The starting design is an antibody Fv that sits against a bacteriocin immunity protein from Bacillota, using all three heavy-chain CDRs and the light chain's CDR-L3. Nothing here has been measured: the structures and every effect on binding are computed predictions.

Target: MRNGGQLTSQEFEEIKMLACKAIRASNKKSAEPFIKRLDFMQKTLDIEPYKRNVLAELVSYVSAASGRVSDKEHWIGAVNQSLFKLEPSSEDIGEMI

Starting design: VH: QVQLQESGPGLVKPSETLSLTCTVSGFSVTSVSLHWVRQAPGKGLEWLGVIYTNGDTDYNTPFTSRLTISVDTSKNQFSLKLSSVTAADTAVYYCARFKSSTLDHWGQGTLVTVSS VL: EIVLTQSPDFQSVTPKEKVTITCRASQSVGINLHWYQQKPDQSPKLLIKHASKLVSGIPSRFSGSGSGTDFTLTINSLEAEDAATYYCQQALLGPLTFGQGTKLEIK

Structure prediction before any mutation:
């Protein structure tokens, strides 16, 4: 029995869009719906353990990057690294937040 | 072939604990999130809760104090315990798997009656 | 919690007619809205996923549309076997929620 599947392009594009919307939200409260959706996806997607762990880290980094935070660029960097690890093609990294 | 089947006592006395097991085949209980849904006679579907692949659980608000969902990986089963039951808990109980954002396979359901 | 409200609750319909059932969400769910059919004494069966995608094996007379908050299930030419209760269900967020159901009967 397989232990998880591959992340689809459609799932990856939604994850990227949610991360972007959460980070660009004006405050943490406005970011919360996008972060909640990311967390739900992390818990419910049928994906391989490595990708699941990266997605869990991404959710944490997106939360840290959201709202008015003093080290926002650091956390955005962490988000982009996680997105790179999730994406099977390196071309998509250049279109990050 | 994906299958889910509920089992457990069909009759439970008020104030006792309702206990059900879902036995699955064709997939591992650790590979997808697993959900319980119930339906009171003549009523609609009510989501009860989920156990996620990492073992975390979420319960619908009315049930947070009474509901426990757990998994037994060695038997490829997951279970529901609902404590302090009343007649309002009489329902058909379904287990279902959540995959590709849908509840794509359901058990046949088992009627549990709460009666003295 | 995302509340789903279906309309109508009940409809008695002549065979071969077009049936339209609506589902309205209390907040946007994007396309994370699914439709289930439940025949008497049976478990629910997935009909339409992601608002508009017909599940393999489901007759083409079923279709779904909508996004955001307003969704429609259509049965273009009702068959006797379509007598059932229909539920919409959102999967954007936990807790998962269902509409209250729409019961279709055949005249």

Numbering runs sequentially along each chain. Light-chain A91, L92 and L93 gather around target R37, with L93 also reaching K36. Further along this helical surface, heavy-chain F98 rests on target F40 and T44, and heavy-chain Y52 on K43 and T44. Target D46, in a loop, forms a salt bridge with heavy-chain K99 and touches heavy-chain V32. Heavy-chain T53 hydrogen-bonds to target R52, and heavy-chain S28 lies against target M1.

## Step 1: heavy-chain F27V

F27, in CDR-H1, only grazes target M1. With valine in its place, the design ranks worse than the parent, the best design so far. The variant cannot be placed reliably on the target; perhaps the ring supports the loop's shape.

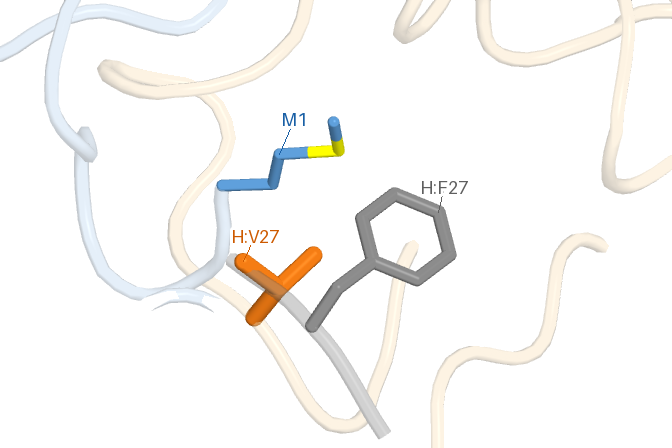
Heavy-chain F27V near target M1, with the old side chain in gray, the new one in orange and the target in blue. Here and below, any dashes link polar atoms that lie close in one sampled model; the text follows the consensus of the predictions, so the two can differ.

## Step 2: light-chain N32L

Leucine replaces a CDR-L1 asparagine that brushes target R37. Predicted affinity is essentially unchanged, and the parent stays. Leucine makes the same marginal contact, so its hydrophobic surface probably finds little to bury.

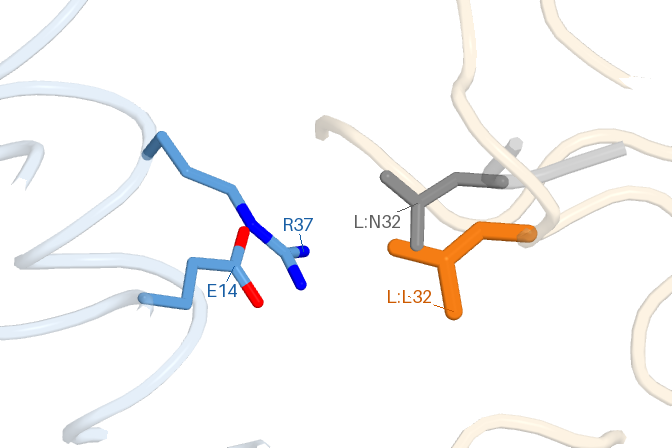
Light-chain N32L beside target E14 and R37.

## Step 3: heavy-chain Y52W

Y52, in CDR-H2, lies against target K43 and T44. Enlarging it to tryptophan makes predicted binding weaker. There is no dependable model of this complex, though the indole may be an awkward fit where tyrosine sat.

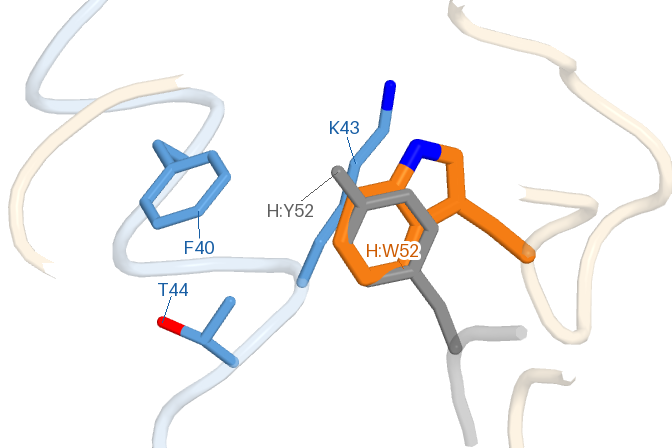
Heavy-chain Y52W with target F40, K43 and T44.

## Step 4: light-chain N32W

The asparagine at the edge of target R37 now becomes tryptophan. Predicted affinity falls sharply, and the binding geometry is uncertain. Since leucine is tolerated, the likely problem is bulk more than lost polarity.

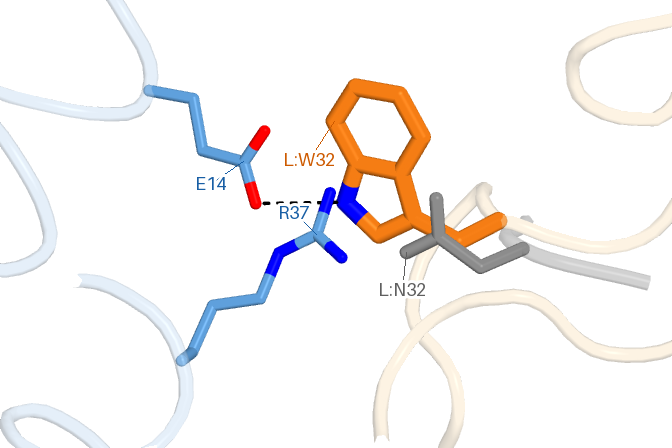
Light-chain N32W near target E14 and R37.

## Step 5: heavy-chain Y52F

This substitution takes just the hydroxyl off the ring that meets target K43 and T44. The variant ranks worse. Without a trustworthy structure, we can only infer that the hydroxyl helps; the parent's contacts show no hydrogen bond from it to the target.

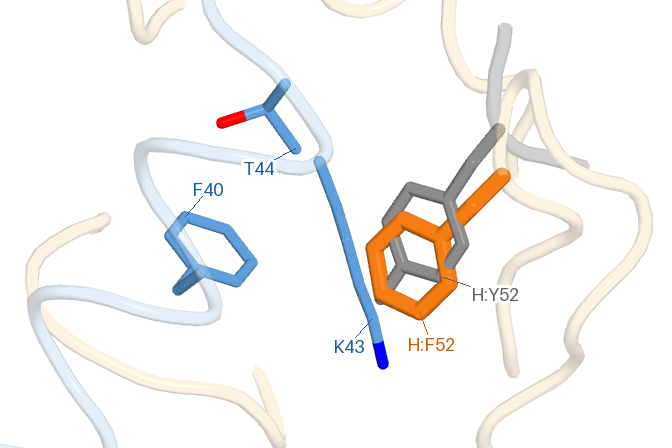
Heavy-chain Y52F beside target F40, K43 and T44.

## Step 6: heavy-chain K99N

K99, in CDR-H3, pairs its positive charge with target D46. When it becomes asparagine, predicted affinity decreases. The new contacts are uncertain, but a short, neutral amide cannot form that salt bridge, which plausibly explains the loss.

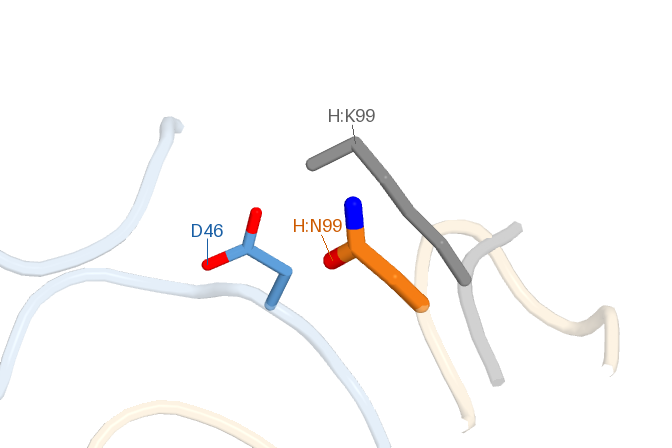
Heavy-chain K99N with target D46.

## Step 7: light-chain L93V

L93, in CDR-L3, leans on target K36 and R37. With valine here, predicted binding is stronger, and this variant becomes the parent. Valine touches the same residues, so the contacts do not explain the gain. Its compact, less flexible side chain may settle more easily against their aliphatic stems.

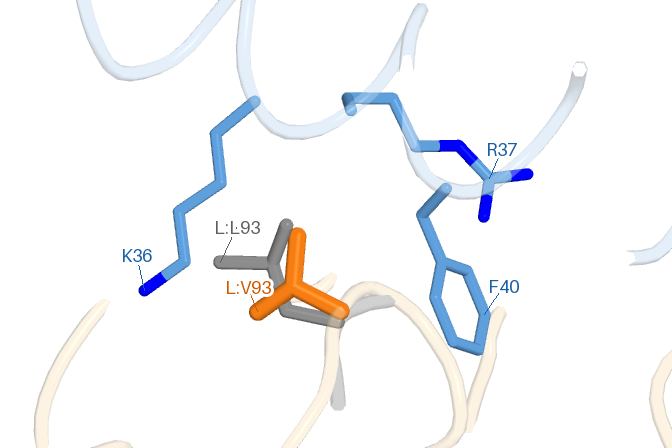
Light-chain L93V among target K36, R37 and F40.

## Step 8: light-chain L92V

Next door, valine replaces a leucine that presses against target R37 and makes a backbone hydrogen bond to it. Predicted affinity falls. Valine keeps both interactions, while light-chain A91 loses its backbone hydrogen bond to R37. That loss need not be the cause: a shorter, β-branched side chain may simply cover the arginine less well.

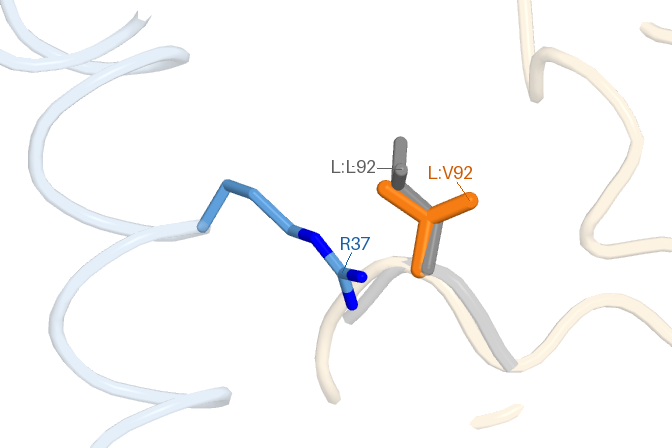
Light-chain L92V against target R37.

## Step 9: light-chain L92Y

The same leucine on target R37 is exchanged for tyrosine. The design ranks far better, and L92Y joins L93V in the parent. Tyrosine retains the packing and the backbone hydrogen bond. Light-chain A91 loses its bond here too, so that bond appears dispensable. An aromatic ring offers arginine a broad face and possibly a cation–π interaction, a reasonable explanation for the gain.

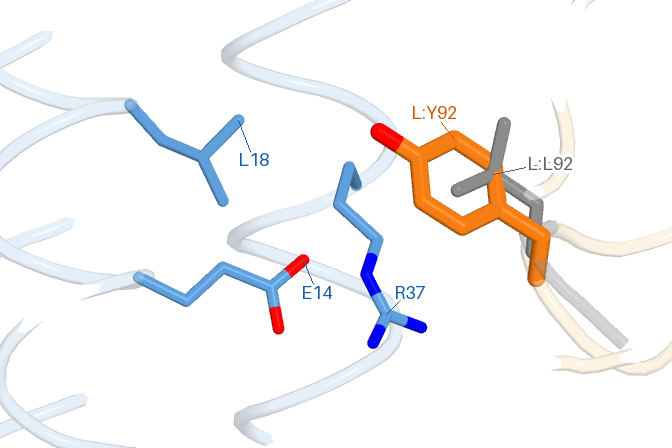
Light-chain L92Y with target E14, L18 and R37.

## Step 10: light-chain V93Q

In this parent, V93 rests on target R37. Substituting glutamine weakens predicted binding. The new side chain lies against target K36 instead, suggesting that a flexible, polar residue holds this patch less well than a compact hydrophobic one.

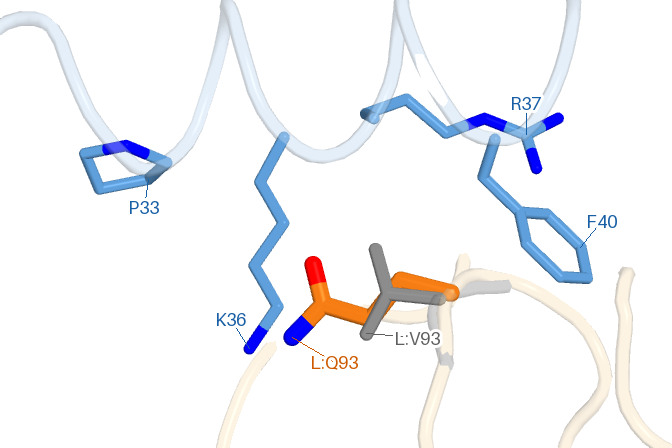
Light-chain V93Q near target P33, K36, R37 and F40.

## Step 11: light-chain Y92T

Threonine takes the place of the tyrosine covering target R37. Predicted affinity decreases steeply. The packing and backbone hydrogen bond persist, and light-chain V93 even gains contact with target K36. As with valine at 92, a short, β-branched side chain probably offers the arginine too little surface.

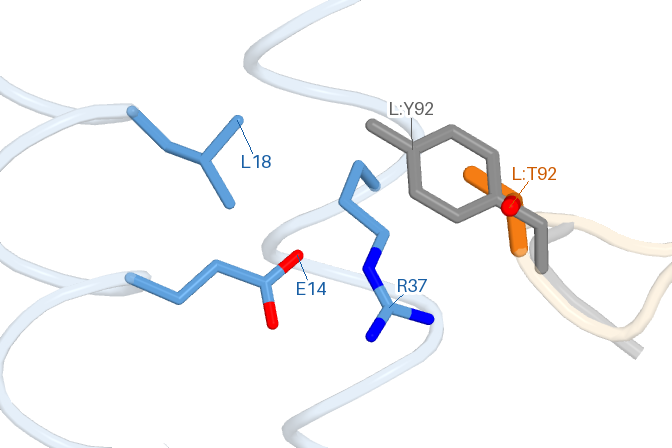
Light-chain Y92T beside target E14, L18 and R37.

## Step 12: heavy-chain K99N

K99 still forms its salt bridge to target D46 in the current parent, and again becomes asparagine. The result ranks worse. This time the model shows asparagine making no lasting contact with the target, supporting the idea that lysine's reach and charge matter.

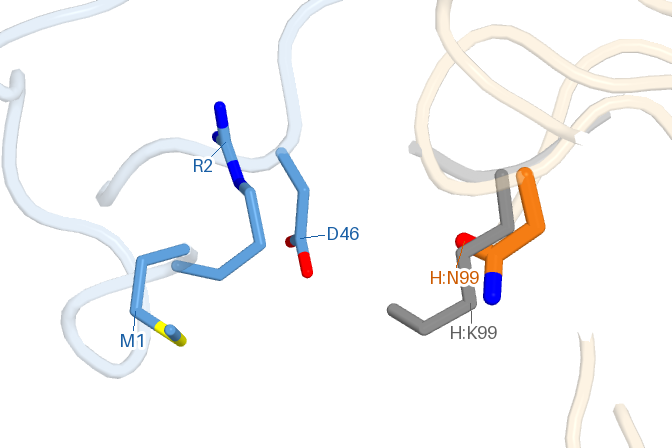
Heavy-chain K99N near target M1, R2 and D46.

## Step 13: heavy-chain S28L

S28, in CDR-H1, touched target M1 at the start but has no persistent contact in this parent. With leucine there, the design ranks about the same, and serine is kept. Leucine does not engage the target either, presumably because the position lies outside the working interface.

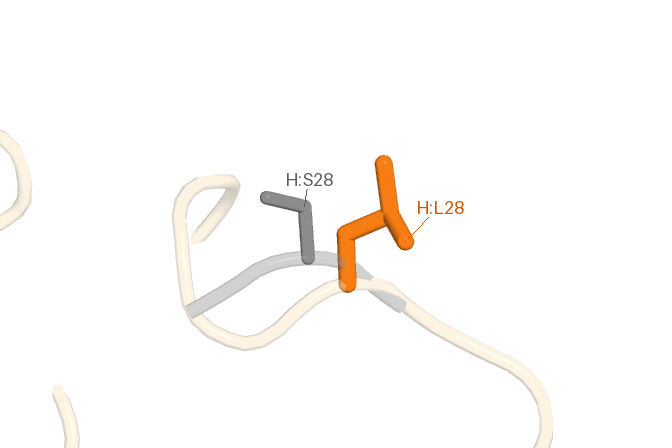
Heavy-chain S28L, with no target residue close enough to draw.

## Step 14: light-chain G94P

Proline replaces a CDR-L3 glycine that only skims target F40. Predicted affinity rises, and the substitution is carried forward. Proline sits against F40 and makes a backbone hydrogen bond to target K36. Heavy-chain Y52 now reaches F40 as well, and heavy-chain D56 meets target K43 through packing and a salt bridge. Proline probably both adds nonpolar surface and stiffens the loop, helping the whole Fv to seat.

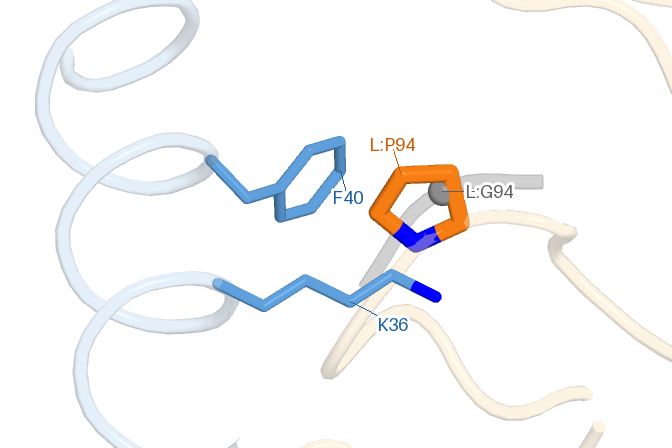
Light-chain G94P with target K36 and F40.

## Step 15: light-chain L96W

L96, also in CDR-L3, contacts target F40. Changing it to tryptophan leaves predicted binding much weaker. No reliable arrangement emerges for the complex. With several side chains already around F40, there is probably no room for an indole.

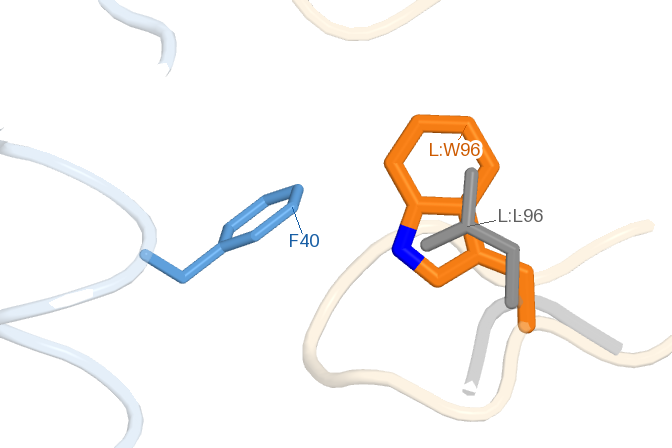
Light-chain L96W beside target F40.

## Step 16: light-chain Y92D

The tyrosine lying on target R37 gives way to aspartate. Predicted affinity decreases. Aspartate keeps the backbone hydrogen bond and forms a salt bridge with R37, but gives up the packing and brings its negative charge close to target E14. Repulsion and the missing ring together seem to outweigh the new ion pair.

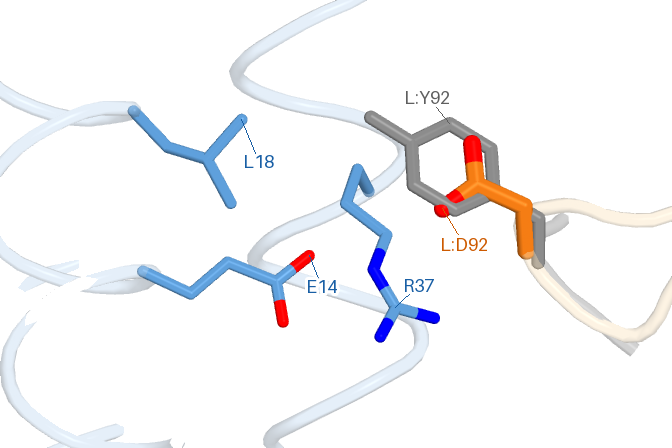
Light-chain Y92D among target E14, L18 and R37.

## Step 17: heavy-chain Y52W

Y52 now spans target F40, K43 and T44, and tryptophan is tried in this setting. It ranks worse than the parent. The indole reaches the same residues, but heavy-chain F98 loses its contact with target F40, and light-chain V93 its contact with target R37. The larger ring appears to fit at the expense of packing elsewhere.

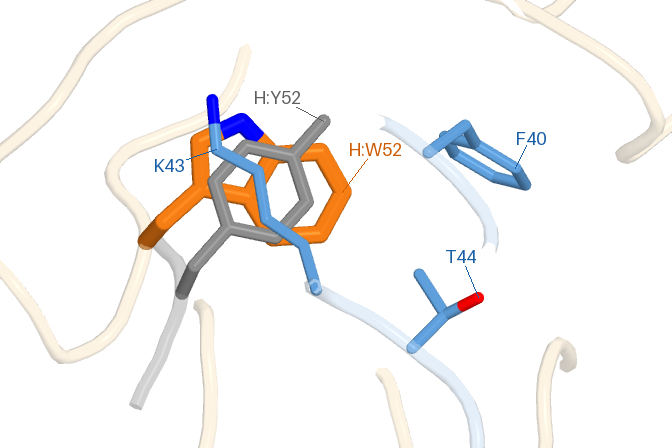
Heavy-chain Y52W against target F40, K43 and T44.

## The resulting design

The best design is the one from step 14, carrying light-chain L92Y, L93V and G94P. It ranks far better than the start, and its interface is predicted with confidence.

Final design: VH: QVQLQESGPGLVKPSETLSLTCTVSGFSVTSVSLHWVRQAPGKGLEWLGVIYTNGDTDYNTPFTSRLTISVDTSKNQFSLKLSSVTAADTAVYYCARFKSSTLDHWGQGTLVTVSS VL: EIVLTQSPDFQSVTPKEKVTITCRASQSVGINLHWYQQKPDQSPKLLIKHASKLVSGIPSRFSGSGSGTDFTLTINSLEAEDAATYYCQQAYVPPLTFGQGTKLEIK

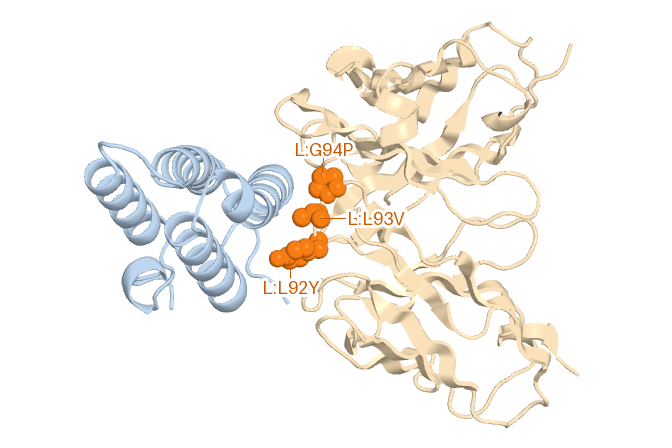
The whole final complex, with the target in pale blue, the Fv in pale orange and the side chains that differ from the start as orange spheres.

## What this target wants

The predictions favor close packing along the target's helical surface from K36 to T44. On the light chain, that means tyrosine at 92 against target R37, a compact hydrophobic valine at 93 against K36 and R37, and proline at 94 and leucine at 96 against F40.

On the heavy chain, they prefer tyrosine at 52 to either phenylalanine or tryptophan. Heavy-chain F98 covers target F40 and T44, and heavy-chain D56 pairs with target K43, though neither was varied. Lysine is favored over asparagine at heavy-chain 99 in both parents tested, although its salt bridge to target D46 is not among the final model's main contacts.

The predictions argue against tryptophan at light-chain 32 or 96, short or acidic side chains at light-chain 92, glutamine at light-chain 93 and valine at heavy-chain 27. Adding leucine at the margins, at light-chain 32 or heavy-chain 28, brings no predicted benefit.